Antibody Fv design against a tail assembly chaperone

The target is a tail assembly chaperone from Thomasclavelia spiroformis.

Target sequence: MELTINGKVYQFKASIAFMRLANNLVEEKVDNTNLAQKVGLRYLIAGLIDGDVEQLINALDFMNTGFDQRLTRKEIEDFIEDENVDVDGIFEMVLDFLSKANVSKRTYNVLMEQVNREKARRKAMMKA

Starting Fv, numbered sequentially along each chain: VH: EVQLQQSGPVLVKPGASVKISCKASGYTYTSLFFHWVRQSNGKSLEWIGRINTLLDRTSYKHNFKDKASLTVDKSSSTAYMELHSLTSEDSAVYYCARAFYEYWGQGTTLTVSS VL: QAVVTQESALTTSPGETVTLTCRSSTGAVTSVNFANWVQEKPDHLFTGLIAGAINRNPGVPARFSGSLIGDKAALTITGAQTEDEAIYFCALFVNKEYVFGGGTKLTVL

Structure prediction before any mutation:
């Protein structure tokens, strides 16, 4: 995935480094153990699905990690704040990319299945 | 394999309203965006608007703001466009497309005839 | 009102490289215009090729590439095939709306 921002082309990859950065954001304890489960990738993708701009900034920043042409968080913020930018298009591009990438597609599919089950449950309750 | 199946052709008189459907199937998820686009004979494509099903946000081209109404039934993965106060100038083929125009419906022919 | 301008027609031959361009009346085409390239084949068969000026959609042949060149969006076909004979539209995000160009009819002889 690539974006041109301020006339420069930036590359983005759903890498292991991206996954580690995302997972360092949030941890949950595993029941009946002292182990922590890193679930930050799940919260990042859930935030993207909900249109959370902060998670869009995190996704772009983390996916640009390790490329020679480095994009700063300030540059991402300024790009998203530009009223002429199709921010909804960028959300969709990032979500589509993560839905197909090896490190993120399983988490994406589990979340989408959960969202669909929740909608079906609410619809059934409304008909009862 | 993603498919967008649109409702059949429509013939109506001026002043009528119609509702065109676009059902997504074959895969991944309820679509996040649907664009609606029309093509008149001998003319370019015209963007009508889009609906974002996650953000519950709808955007219209300025000249379609009072002409079109976009909705989605997420449980059936079906997008709808309602067109109001139709005139002969609205006669065209209407398409739904995904967010990057990567998948298109087969088109719905609308004929407005006196 | 914004106008998006494309070449009306271009002719190429199998194996040659051809570049289609897309210009905005409002100024230079940049990343903010989120350029999309759409192919129309006979019987109104539409397929999106490129999104966001440079990103090839899944399943699109690698001979199709998108770029920003000077003040324009560009679609380049490297090694054109006879099956690439089609109409190519660009769409630009301008003033919070998408505007389609008039389309370029590509003939491959």

The structures here are computed rather than measured, so every effect on binding is a prediction.

1. What does the swap light F93L do to the starting design? Predicted affinity falls sharply. In CDR-L3, light F93 rests against target V85 and D86, and with leucine there the Fv cannot be placed reliably on the target. Leucine is still hydrophobic, which suggests that this spot needs the breadth or flat shape of the ring. The starting design remains the incumbent, the best so far and the base for the next swap.

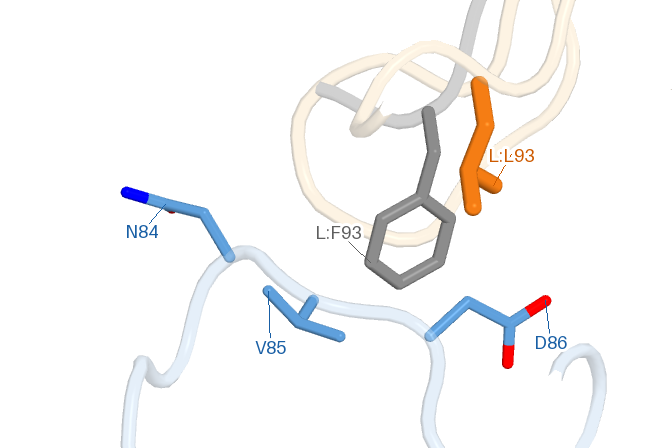
Light F93L beside target N84, V85 and D86, with the old side chain in gray, the new one in orange and target residues in blue. Here and below, any dashes link polar atoms that lie close in one sampled model; the text follows the consensus of the predictions, so the two can differ.

2. How does light F34M fare in CDR-L1? It comes out about level with the incumbent in the prediction. The phenylalanine lies against G89, I90 and M93 on a target helix, while methionine keeps only the I90 contact. Elsewhere, heavy R98 gains a salt bridge to target D96. A flexible nonpolar side chain seems adequate here, perhaps helped by that bridge, but the swap is not carried forward.

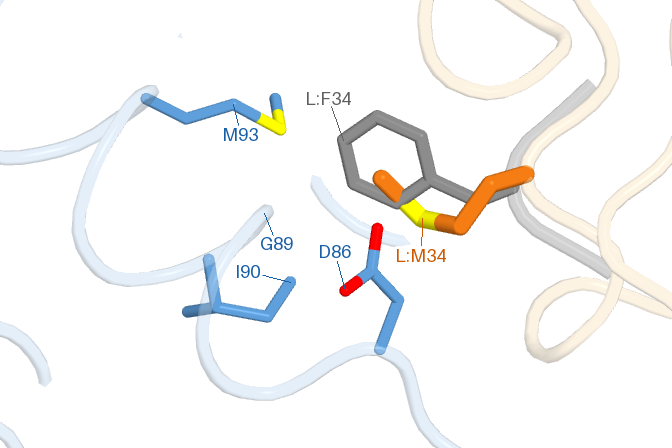
Light F34M with target D86, G89, I90 and M93.

3. What happens with light Y98F? The variant comes out behind in the prediction and is dropped. Light Y98, in CDR-L3, hydrogen-bonds to target D86. Phenylalanine preserves the ring and removes only the hydroxyl, so losing that bond is the likely cause. The modelled complex is too uncertain to show what the new side chain does.

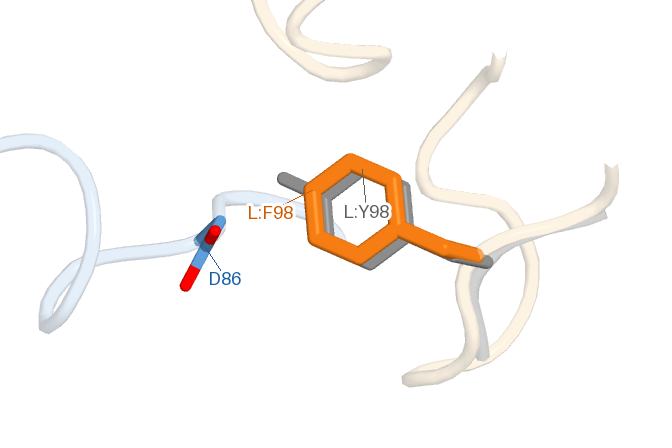
Light Y98F next to target D86.

4. And what of light Y98H at the same position? Predicted affinity falls relative to the incumbent, so tyrosine stays. Histidine can form hydrogen bonds, but it is shorter and may not reach target D86 as the tyrosine hydroxyl does. No dependable binding arrangement emerges in which to check that idea.

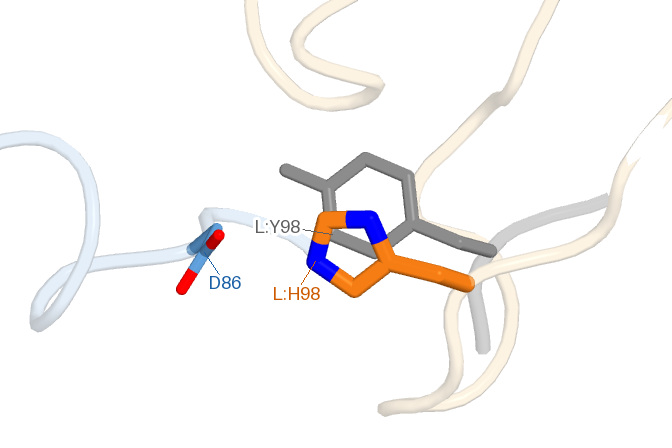
Light Y98H next to target D86.

5. What follows when light S31P and light V32A are made together? The pair finishes behind in the prediction, and neither is kept. In the incumbent's CDR-L1, light S31 touches target T4 and hydrogen-bonds to its backbone, while light V32 sits against target N84 and V85. The variant's placement is unclear. Proline removes a hydroxyl and restricts the loop, and alanine offers less surface, but this step cannot separate their effects.

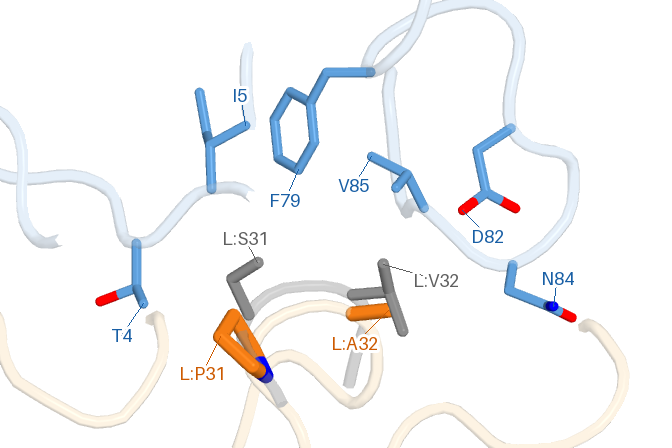
Light S31P and V32A with target T4, I5, F79, D82, N84 and V85.

6. How does the design respond to heavy N52S? Predicted affinity is essentially unchanged, and the incumbent stands. Heavy N52, in CDR-H2, has no consistent contact with the target in this design, and serine only grazes target E92. Exchanging small polar side chains that hardly engage the target plausibly leaves little to gain or lose.

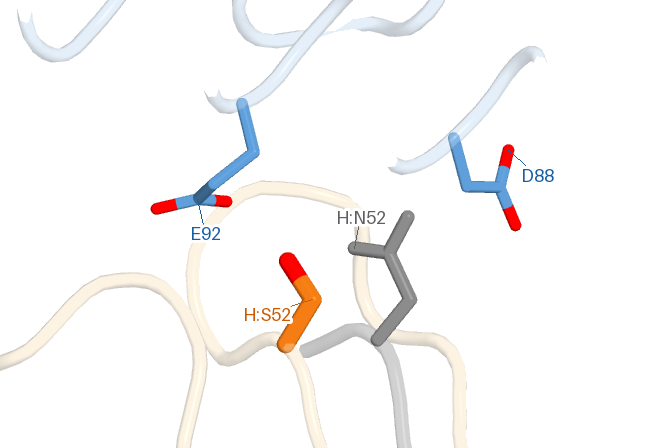
Heavy N52S near target D88 and E92.

7. Where does combining heavy A99N with light N55F lead? It puts the variant far behind in the prediction. Heavy A99 in CDR-H3 fits against target E92, and light N55 in CDR-L2 hydrogen-bonds to the backbone of target E2 while touching target M93. After the swaps, the Fv finds no convincing position. Asparagine may crowd the space that suits alanine, and a phenylalanine side chain cannot hydrogen-bond. Either or both could be responsible, and both are discarded.

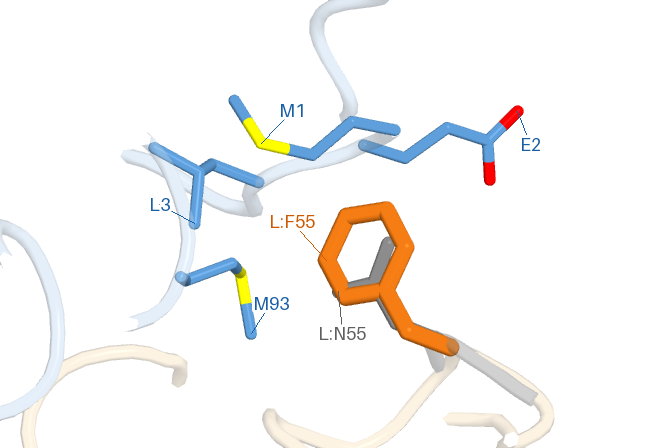
Light N55F, with the variant overlaid on the earlier design's pose, beside target M1, E2, L3 and M93.

8. What is the effect of heavy R50N? Predicted affinity falls steeply, so arginine is retained. From CDR-H2, heavy R50 forms a salt bridge with target D86, the same loop residue that light F93 and Y98 engage. Asparagine is shorter and neutral, and the variant has no well-defined binding mode. A positive charge within reach of this aspartate appears to be an anchor of the interface.

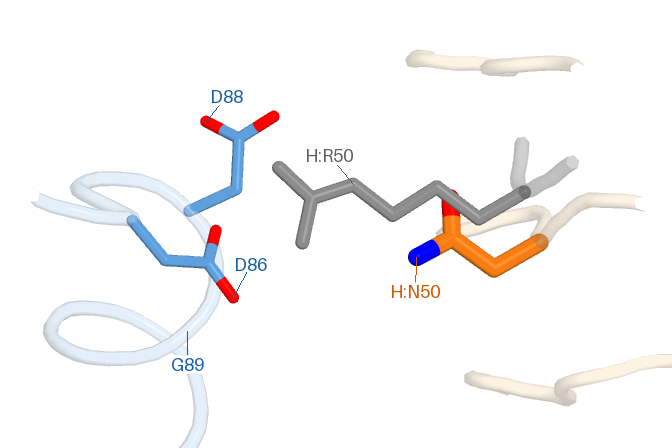
Heavy R50N with target D86, D88 and G89.

9. How do heavy F33L and light S31G fare together? They come out far ahead in the prediction, and both enter the new incumbent. In CDR-H1, leucine lies against target D88 and E92 just as phenylalanine does. In CDR-L1, glycine gives up serine's hydrogen bond to the backbone of target T4 and only brushes that residue. Light F34 also loses its contact with target G89. These contacts do not explain the gain. A less bulky side chain or a more flexible loop might ease the fit, but neither swap can be credited alone.

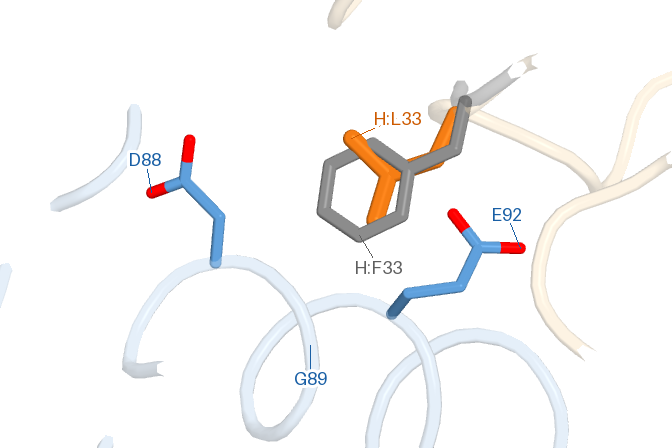
Heavy F33L with target D88, G89 and E92.

10. What does heavy L55Y do in CDR-H2? Predicted affinity rises, and this variant becomes the incumbent. Leucine merely skims target I49, D50, G51 and D88. Tyrosine settles against target D50, G51 and F91 and hydrogen-bonds to the backbone of target L48. Elsewhere, light I54 picks up a contact with target V9. The longer side chain probably suits this patch because it offers both a broad ring and a polar tip that can reach the backbone.

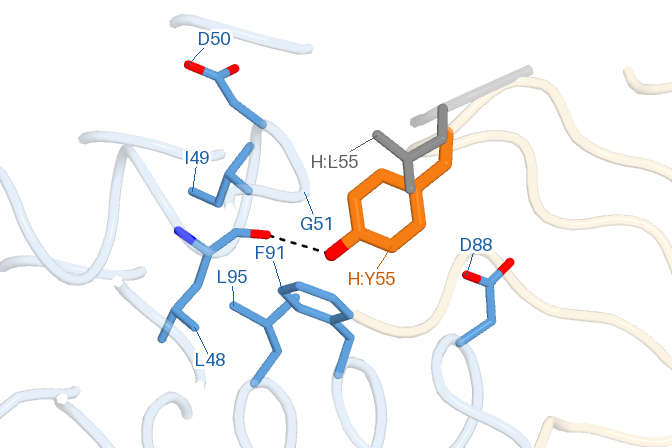
Heavy L55Y among target L48, I49, D50, G51, D88, F91 and L95.

11. What comes of heavy R57K, in the same loop? The swap comes out behind in the prediction and is set aside. Lysine keeps arginine's salt bridge to target D88, but its neighbors change. Heavy N52 loses the hydrogen bond it makes to target D88 in the current incumbent, and heavy Y55 loses its contacts with target F91 and the L48 backbone. Charge alone seems insufficient, and arginine's broader head may help hold the loop in position.

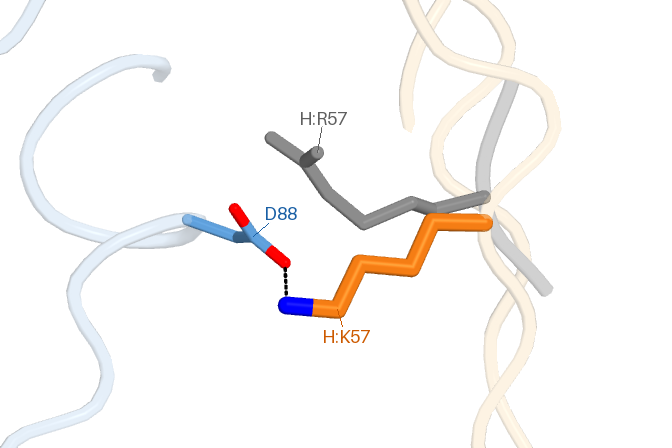
Heavy R57K next to target D88.

12. How does light V32G compare with the incumbent? The two are roughly even in the prediction, and valine stays. Glycine replaces valine's packing against target N84 and V85 with a hydrogen bond between its own backbone and that of target D86. Heavy F100 gains contact with target D96, light F34 with target G89, and light N55 with target M93, while heavy N52 loses its bond to target D88. The gains and losses apparently cancel.

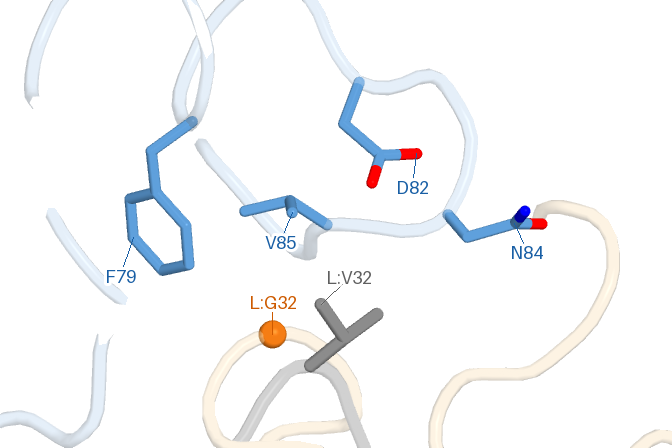
Light V32G with target F79, D82, N84 and V85.

13. What happens when CDR-H3 takes heavy F100L? There is a large fall in predicted affinity, and the incumbent holds. Phenylalanine presses against E92 and M93 on the target helix, whereas leucine makes only glancing contact with target G89, E92, M93 and D96. The ring likely supplies reach and surface that the shorter, branched side chain cannot match.

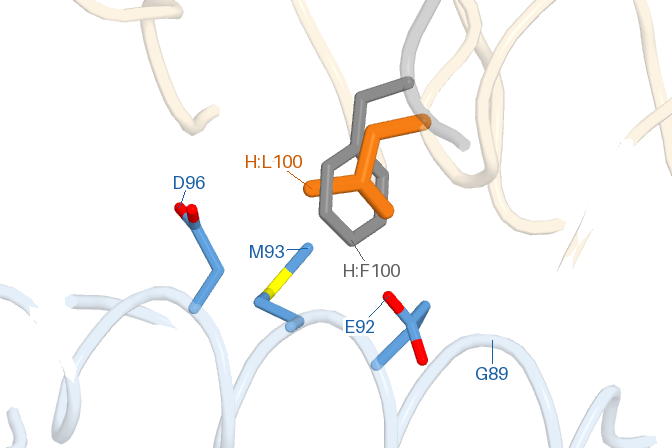
Heavy F100L with target G89, E92, M93 and D96.

14. Where does heavy S31H leave the design? Predicted affinity stays about where it is. In CDR-H1, serine hydrogen-bonds to target E92. Histidine retains that bond, adds one to target Y108 and lies against both residues, while heavy R98 gains a salt bridge to target E92. The contacts do not explain why this richer network brings no advantage, and the swap is not adopted.

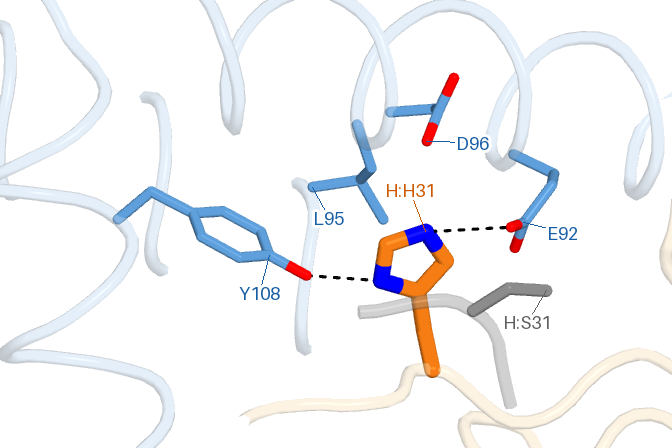
Heavy S31H with target E92, L95, D96 and Y108.

15. What does light Y98I do? It lands behind the incumbent in the prediction and is not kept. Tyrosine's hydrogen bond to target D86 disappears, and isoleucine makes no lasting target contact. The heavy chain's contacts also shift. The backbones of heavy L32 and L33 gain hydrogen bonds to target E92, and heavy N52 loses its bond to target D88. Heavy Y55 leaves target F91 and bonds to the backbone of target I49 instead of L48. As with phenylalanine and histidine, the simplest reading is that target D86 needs a hydroxyl at tyrosine's reach.

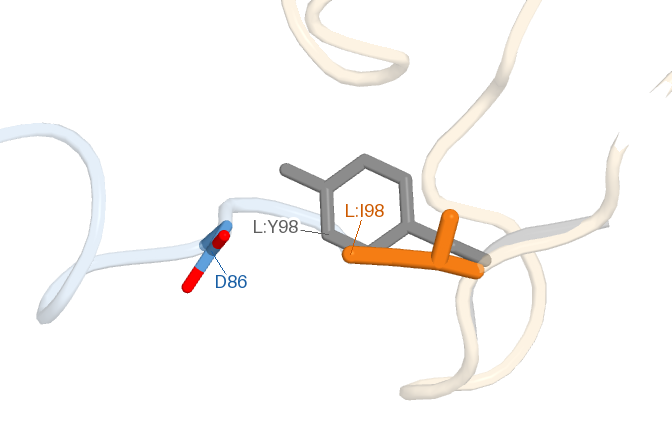
Light Y98I next to target D86.

16. How does light F34Y turn out? The variant comes out far behind in the prediction, leaving the incumbent in place. Light F34 rests against target I90 and M93, and the tyrosine version gives no trustworthy model of the complex. Since methionine is tolerated here in the starting design, the likely problem is the added hydroxyl, which may be crowded or lack a polar partner on this hydrophobic patch.

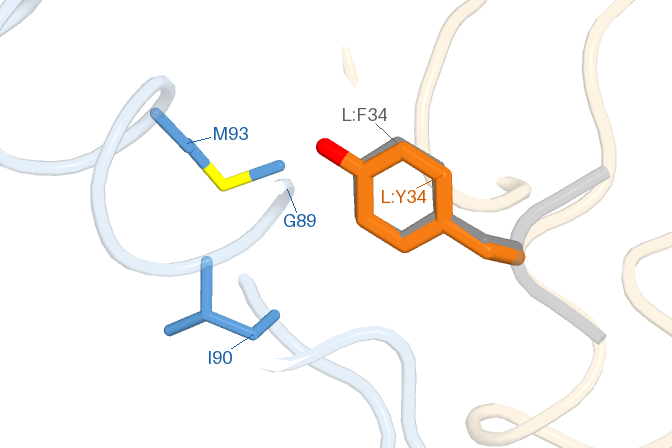
Light F34Y with target G89, I90 and M93.

17. What is the result of light I54S in CDR-L2? Predicted affinity rises, and the swap joins the incumbent. Isoleucine lies against target E2 and V9, while serine trades that packing for a hydrogen bond to target E2. A small hydroxyl-bearing side chain is plausibly a better neighbor for this acidic strand residue than a bulky hydrophobic one.

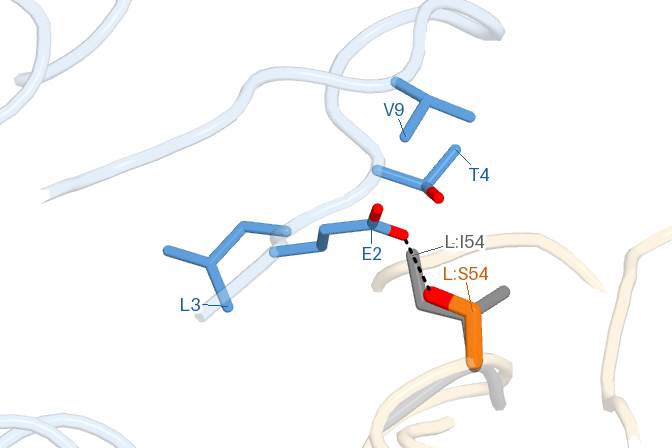
Light I54S with target E2, L3, T4 and V9.

The best design overall carries heavy F33L, heavy L55Y, light S31G and light I54S. It comes out far ahead of the starting design in the prediction, and its interface is modelled with confidence.

Final Fv: VH: EVQLQQSGPVLVKPGASVKISCKASGYTYTSLLFHWVRQSNGKSLEWIGRINTLYDRTSYKHNFKDKASLTVDKSSSTAYMELHSLTSEDSAVYYCARAFYEYWGQGTTLTVSS VL: QAVVTQESALTTSPGETVTLTCRSSTGAVTGVNFANWVQEKPDHLFTGLIAGASNRNPGVPARFSGSLIGDKAALTITGAQTEDEAIYFCALFVNKEYVFGGGTKLTVL

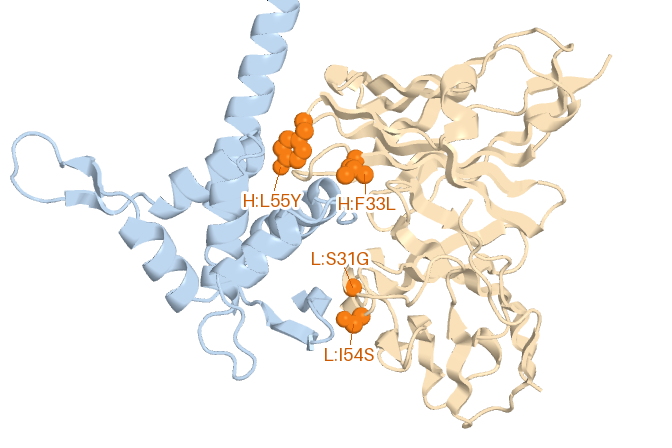
The whole final complex, with the target in pale blue, the binder in pale orange and the side chains that differ from the start as orange spheres.

What does this target want from a binder? The predictions favor closely matched partners for its acidic residues. Target D86 is met by a salt bridge from heavy R50, a hydrogen bond from light Y98 and the ring of light F93, and every replacement tried at those positions lowers predicted affinity. Target D88 pairs with heavy R57, where arginine is favored over lysine. Along the helix, the predictions favor phenylalanine at heavy 100 against target E92 and M93, and a nonpolar side chain, phenylalanine or methionine, at light 34 against target I90.

Around that core, they favor tyrosine at heavy 55, reaching target F91 and the L48 backbone, and serine at light 54, bonding to target E2. Leucine at heavy 33 and glycine at light 31 are strongly favored, though only tested as a pair. Heavy N52S, heavy S31H and light V32G make little difference, so extra contacts alone are a poor guide.

The predictions argue against removing the charge at heavy 50, replacing the rings at light 93 or heavy 100 with leucine, giving up the tyrosine at light 98, or adding a hydroxyl to the ring at light 34. They also disfavor light S31P combined with light V32A, and heavy A99N combined with light N55F, without showing which swap in each pair carries the cost.